# Substitutions in a nanobody against a nucleotidyl transferase domain

The target is a polymerase nucleotidyl transferase domain-containing protein from Alphaproteobacteria.

Target sequence: MKREDVLAILTRHKSDLKSLGVSRAALFGSVARGTETGDSDIDILIDIDKDLDIGVFEYVGIVQFIESLFTQTVDVANRDGLKAGIRPAIEQEAIYAF

Starting nanobody: DVQLVESGGGLVQPGGSLRLSCAASGFTGSRYADSWFRQAPGKEREFIGAIYYSGGSTYYAVSEKGRFTISRDNSKNTLYLQMNSLRPEDTAVYYCAALVISDYPDGPRLRLYWGQGTLVTVSS

The two are predicted to dock like this:
């Protein structure tokens, strides 16, 4: 799946993702770089609304919803969980859908 | 290889009880939570509840409060769903799922792994 298709899907579901507590969503990894293969995972970066303290129920819901949008395997990363030393590199690579 | 295998489904009368099992193996990442979902024919997959790996605290969807109990047997790496007071509306394929945190050089990733499901039919 090409990065433009992934971004279009994320943008189309912006309202649903925001209702789950996701304030921003971006693509990163091999699909964002254009180096993916047919079996490549889709790496999605999410920002959680800063006013929310979310637990397991909210995370399961977010991951399940994003996974349901794609046929490929999806890995979800929380921006706040990125290691500080490499966060700038991921942010430079990331392509935000919203 | 990650495997989640549900068992214990079958035909049960309304008002009856059933205990589902989910045997887990092959995980290389840290399990954050194990969950149960169900999907009735023609419906979207519905969250039932989860149990945190650390501490074993449970969380349930409001609609299932009081009838279903999630537990696990640490010695067998097995997740359970005890269902009581079953109704025809509970007829569905039941899935277990594991939310896994995998460490990567740039930070953790969340991924869900799914079993293949076990059918529960509640009918007189």
């Amino acid at each position: 799946m090409k990065r433009e298709d992934v971004l279009a899907i994320l943008t189309r579901h912006k309202s649903d993702l925001k209702s789950l507590g996701v304030s921003r969503a971006a693509l990163f990894g091999s699909v964002a770089r254009g180096t993916e293969t047919g079996d490549s995972d889709i790496d999605i970066l999410i920002d959680i609304d800063k006013d929310l303290d979310i637990g397991v129920f909210e995370y399961v819901g977010i991951v399940q919803f994003i996974e349901s949008l794609f046929t490929q395997t999806v890995d979800v990363a929380n921006r706040d969980g990125l290691k500080a030393g490499i966060r700038p590199a991921i942010e430079q690579e990331a392509i935000y859908a919203f | 290889d990650v495997q989640l295998v549900e068992s214990g489904g079958g035909l049960v009368q309304p008002g009856g009880s059933l205990r589902l099992s989910c045997a887990a193996s092959g995980f290389t990442g840290s399990r954050y939570a194990d969950s149960w979902f169900r999907q009735a024919p023609g419906k979207e997959r519905e969250f039932i509840g989860a149990i945190y790996y650390s501490g074993g605290s449970t969380y349930y969807a409001v609609s299932e409060k009081g009838r279903f109990t999630i537990s696990r047997d640490n010695s067998k790496n097995t997740l359970y769903l005890q269902m009581n007071s079953l109704r025809p509306e509970d007829t569905a394929v039941y899935y277990c799922a594991a939310l896994v945190i995998s460490d990567y050089p740039d930070g953790p990733r969340l991924r869900l792994y799914w079993g293949q499901g076990t059918l529960v039919t509640v009918s007189s």

The target site spans a helical face from Val56 to Glu67, a strand carrying Asp75 and Val76, and nearby residues including Asp41, Lys83 and Ile86. Numbering is sequential along each chain, not by an antibody scheme, and substituted residues always belong to the binder. All structures and outcomes here are model predictions, plausible but unmeasured.

## 1. Pro108Leu

Pro108 in CDR3 grazes target Val76, Ala77 and Gly81. With leucine here, the predicted outcome is a decline in binding. No reliable pose emerges, perhaps because proline's ring helps shape the loop.

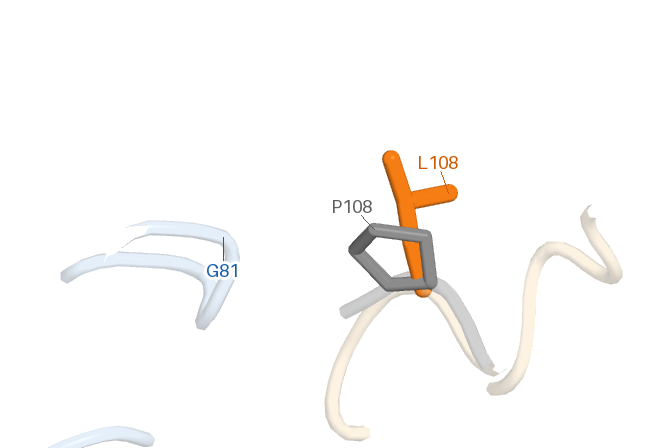
Pro108Leu near target Gly81, with the old side chain gray, the new one orange and the target blue. The close-ups each come from a single predicted structure, whose polar contacts are dashed; only those that persist from model to model count as bonds in the text.

## 2. Tyr32Phe + Pro105Glu

Tyr32 in CDR1 rests on target Val56, and Pro105 in CDR3 brushes target Lys83 and Ile86. Predicted binding is essentially unchanged relative to the parent sequence. These contacts persist, suggesting that the tyrosine hydroxyl and this proline ring contribute little.

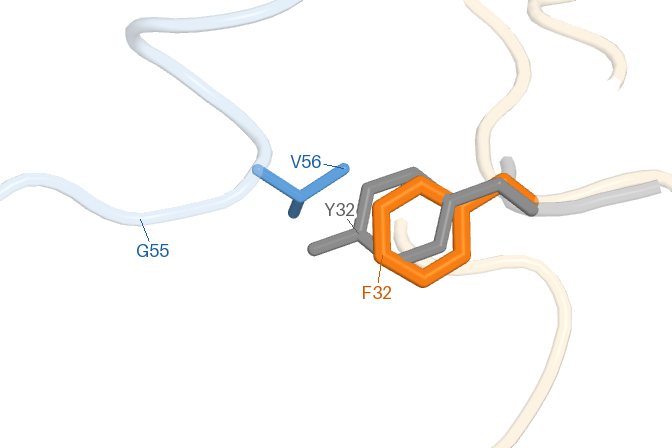
Tyr32Phe beside target Gly55 and Val56.

## 3. Tyr52Ser

Tyr52 in CDR2 lies against target Val56 and hydrogen-bonds to its backbone. With serine, the nanobody is predicted to bind far better, and this variant becomes the parent sequence.

Ser52 only skims target Val56 and Phe57. Binder Ala50 now meets target Phe57 and binder Leu99 meets target Tyr59, while binder Ala33 and Phe47 lose their packing on target Val56 and Phe57, respectively. Removing the bulky ring probably lets the surfaces settle into a better fit.

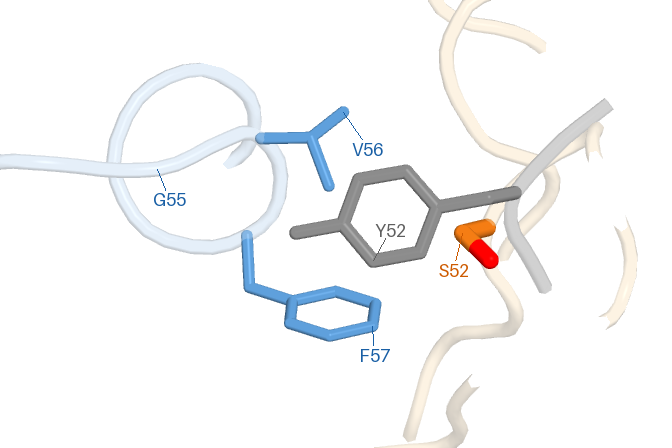
Tyr52Ser beside target Gly55, Val56 and Phe57.

## 4. Leu110Ile + Arg111His

In CDR3, Leu110 packs against target Tyr59 and Val63 and pairs backbone to backbone with target Val76. Arg111 forms salt bridges with target Asp41 and Asp75 and leans on target Thr73. The modelled interaction loses much of its strength against the parent sequence. No dependable pose remains. Shorter, mostly neutral histidine may abandon the aspartates, and isoleucine's branching may disturb the packing, but their effects cannot be separated.

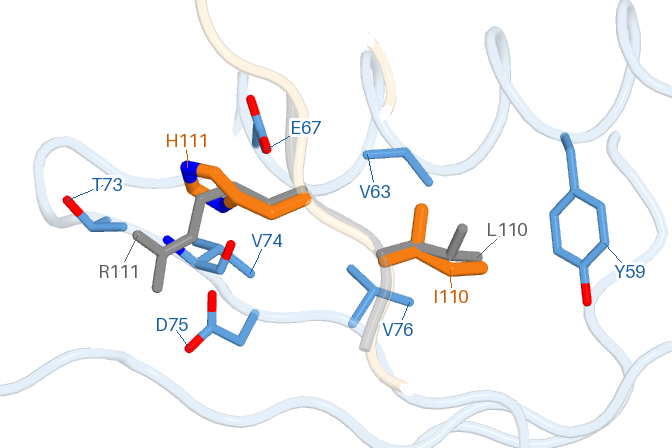
Leu110Ile + Arg111His with target Tyr59, Val63, Thr73, Asp75 and Val76.

## 5. Gly107Asp

Gly107 in CDR3 lightly touches target Gly81 and Lys83. Aspartate brings a large predicted decline in binding. The binder cannot be placed with confidence, possibly because the loop needs glycine's small size or backbone freedom.

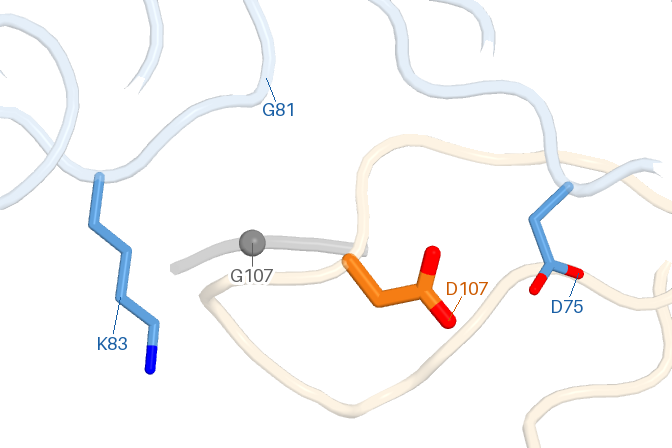
Gly107Asp, laid onto the earlier pose, near target Asp75, Gly81 and Lys83.

## 6. Pro105Gly + Leu110Ile

In this parent sequence, the Pro105 backbone hydrogen-bonds to target Lys83, while Leu110 holds target Tyr59, Val63 and Val76. Computed binding is greatly weakened. The pose is unresolved. Suspicion falls on isoleucine, shared with variant 4, although glycine could also loosen the loop.

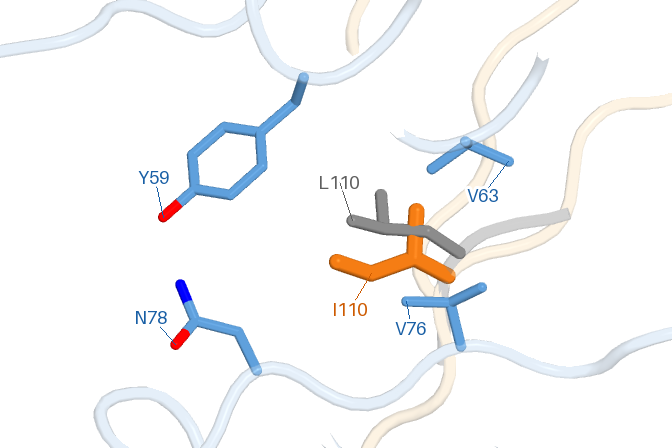
Leu110Ile with target Tyr59, Val63 and Val76.

## 7. Ser30Ile + Ile101Asn

Neither Ser30 in CDR1 nor Ile101 in CDR3 makes lasting contact with the target. With this pair, the nanobody is expected to bind better, and both substitutions are carried forward.

The new residues also lack steady contacts. Binder Ala33 regains target Val56, and binder Trp114 stops packing against target Glu67. These shifts do not clearly explain the gain.

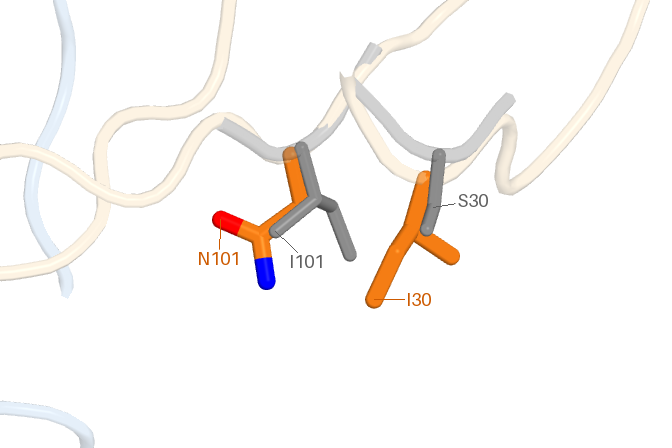
Ser30Ile + Ile101Asn, with no target residue close enough to draw.

## 8. Arg111Thr + Leu112His

Arg111 pairs with target Asp41 and Asp75. Neighbouring Leu112 lies against target Val63, Gln64 and Glu67, with a backbone hydrogen bond to the last. The predicted interaction is far weaker than that of the parent sequence. No trustworthy pose is found. Losing the positive charge is a plausible cause, though neither substitution is isolated.

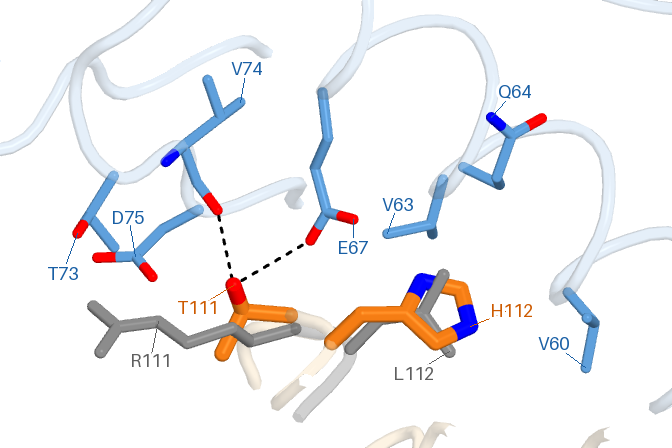
Arg111Thr + Leu112His with target Val63, Gln64, Glu67 and Asp75.

## 9. Asp103Glu + Arg111Trp

Asp103 in CDR3 forms a salt bridge with target Lys83, as Arg111 does with the target aspartates. The computed outcome is a steep decline in binding. Placement is uncertain. Glutamate keeps its position's charge whereas tryptophan does not, which again points toward Arg111.

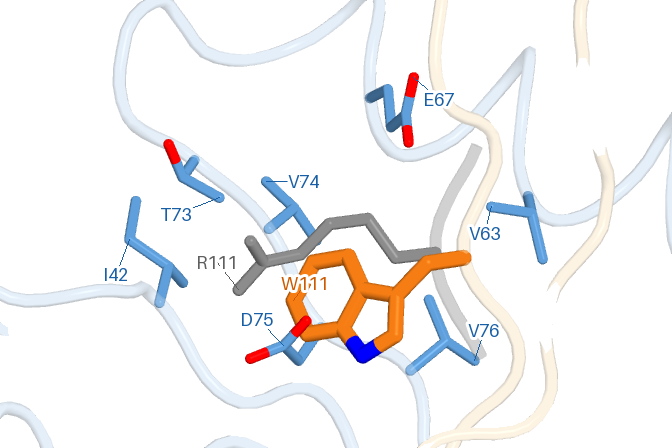
Arg111Trp, laid onto the earlier pose, near target Glu67, Thr73 and Asp75.

## 10. Ser52Pro + Asp106Asn

Ser52 now rests on target Phe57, and Asp106 in CDR3 grazes target Ile86 and Ile90. Predicted binding is sharply weakened relative to the parent sequence.

Pro52 packs against target Val56 instead, and Asn106 has no stable contact. Binder Phe47 gains target Phe57 and Val60, but binder Ala50 loses target Phe57 and binder Leu110 loses target Val63. Either substitution may shift the nanobody into a poorer fit.

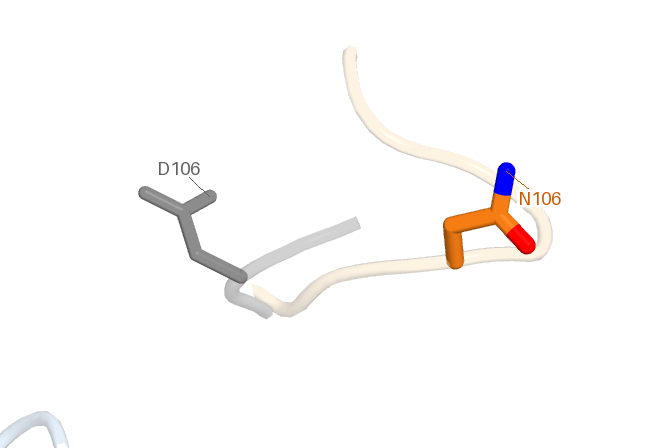
Asp106Asn, with the old binder laid onto the new pose and no target residue close enough to draw.

## 11. Ile51Phe + Arg111Ser

Ile51 in CDR2 brushes target Phe57, while Arg111 engages target Asp41, Asp75 and Thr73. This variant is predicted to bind worse.

Phe51 remains peripheral, and Ser111 only skims target Val63, Glu67, Val74 and Asp75, without salt bridges. Every replacement of Arg111 accompanies a decline, suggesting that its charge and reach matter, although each comes with another substitution.

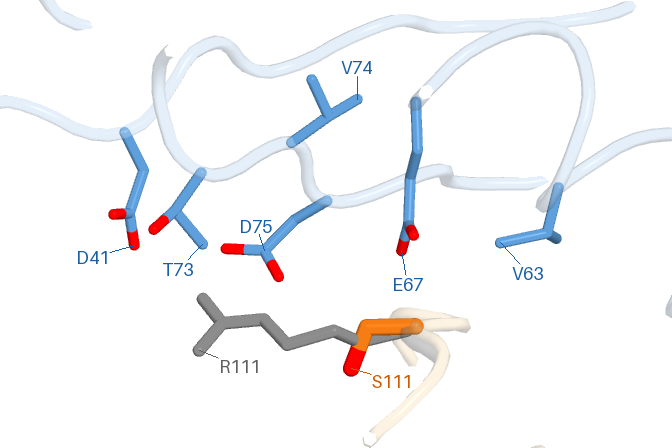
Arg111Ser with target Asp41, Glu67, Thr73 and Asp75.

## 12. Pro108Leu

In the current parent sequence, Pro108 lightly contacts target Val76, Ala77, Gly81 and Leu82. With leucine, the modelled interaction loses strength.

Leu108 makes backbone hydrogen bonds with target Asn78 and Gly81 and packs against the former. However, binder Arg109 loses its packing on target Asp75, and binder Ala33 leaves target Val56. The new bonds may come at the cost of a distorted loop.

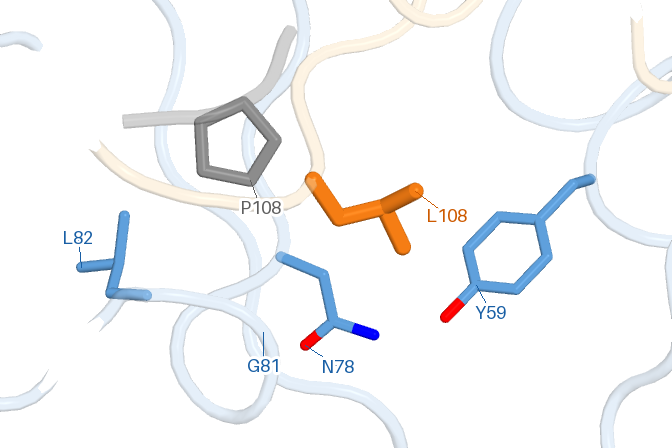
Pro108Leu with target Tyr59, Asn78, Gly81 and Leu82.

## 13. Ser52Phe + Pro108Arg

Ser52 sits against target Phe57, and Pro108 skirts target Gly81 and its surroundings. The predicted result is a large drop in binding. No convincing pose forms. Restored bulk at position 52 and loss of the proline are both plausible causes.

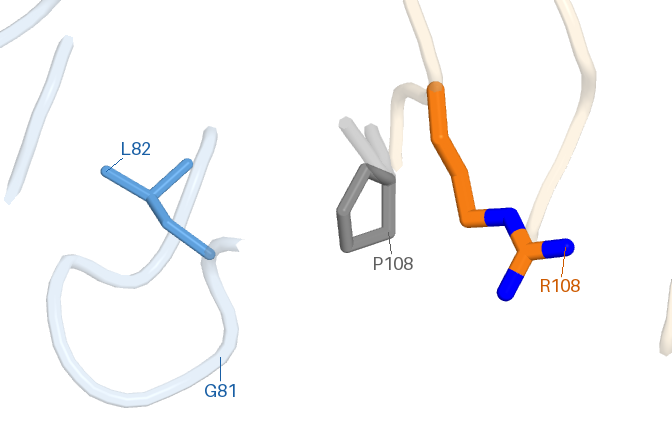
Pro108Arg, laid onto the earlier pose, near target Gly81 and Leu82.

## 14. Pro105Lys

Pro105 now just reaches target Ile86. With lysine, computed binding is about unchanged, and the parent sequence is retained. Lys105 brushes target Lys83 and Ile86. Given the similar result with glutamate, this position seems indifferent to charge.

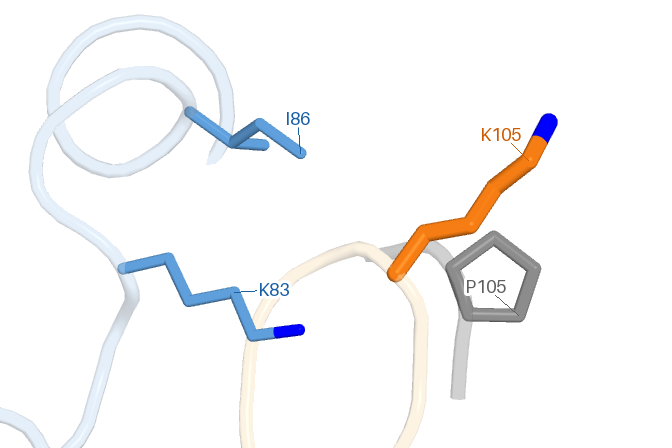
Pro105Lys near target Lys83 and Ile86.

## 15. Tyr32Ser + Pro108Arg

Tyr32 covers target Val56, while Pro108 grazes target Val76, Ala77, Gly81 and Leu82. With these substitutions, the nanobody is expected to bind worse. Ser32 scarcely reaches target Val56, and Arg108 makes only glancing contacts. Lost aromatic packing and a looser loop may each contribute.

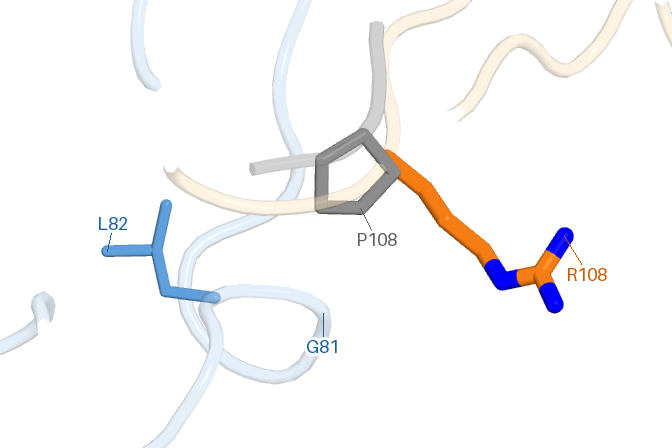
Pro108Arg near target Gly81 and Leu82.

## 16. Gly55Asp + Leu112His

Binder Gly55 in CDR2 has no persistent target contact, while Leu112 lies along target Val63, Gln64 and Glu67. The predicted interaction gains strength over the parent sequence, and both substitutions are kept.

His112 preserves leucine's contacts, reaches target Val60 and adds a hydrogen bond to target Glu67, while binder Trp114 loses its own. Binder Ala33 and Phe37 lose target Val56 and Val60, respectively. Histidine plausibly suits this partly polar helix face, but Asp55 may contribute despite making no steady contact. The decline in variant 8 now looks more attributable to Arg111Thr.

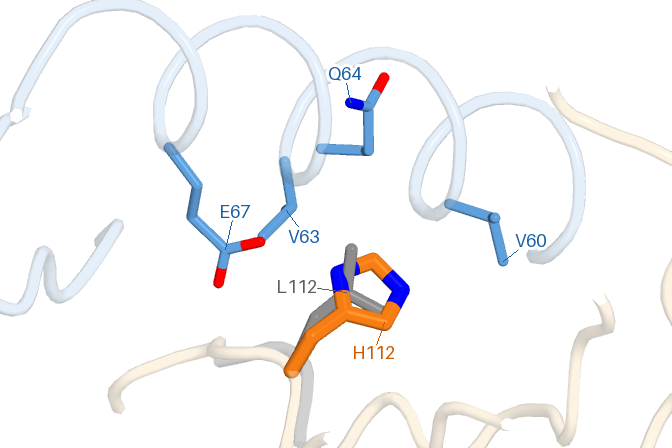
Leu112His with target Val60, Val63, Gln64 and Glu67.

## The resulting design

The best design carries Ser30Ile + Tyr52Ser + Gly55Asp + Ile101Asn + Leu112His. It is predicted to bind far better than the start, with a confidently modelled interface.

Final sequence: DVQLVESGGGLVQPGGSLRLSCAASGFTGIRYADSWFRQAPGKEREFIGAISYSDGSTYYAVSEKGRFTISRDNSKNTLYLQMNSLRPEDTAVYYCAALVNSDYPDGPRLRHYWGQGTLVTVSS

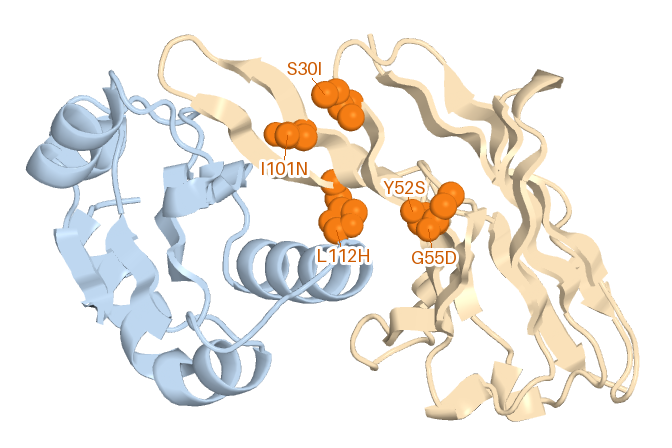
The final complex, with the target pale blue, the binder pale orange and side chains that differ from the start as orange spheres.

## What this target wants

The predictions favor an interface carried largely by CDR3. Binder Arg109 and Arg111 supply long, positive side chains for target Asp43, Asp41 and Asp75. Binder Leu99 and Leu110 cover the hydrophobic patch around target Tyr59 and Val63, with Leu110 also pairing with the target strand. At binder position 112, histidine offers both packing and hydrogen bonding near target Glu67.

Around target Val56 and Phe57, the predictions favor a small serine at binder position 52, with aromatic packing from binder positions 32 and 59. Binder position 105 tolerates either charge. The predictions argue against restoring bulk at position 52 or replacing Gly107 or Pro108, which probably shape the loop despite their light contacts. On evidence from paired substitutions only, they also disfavor isoleucine at position 110 and the loss of Arg111.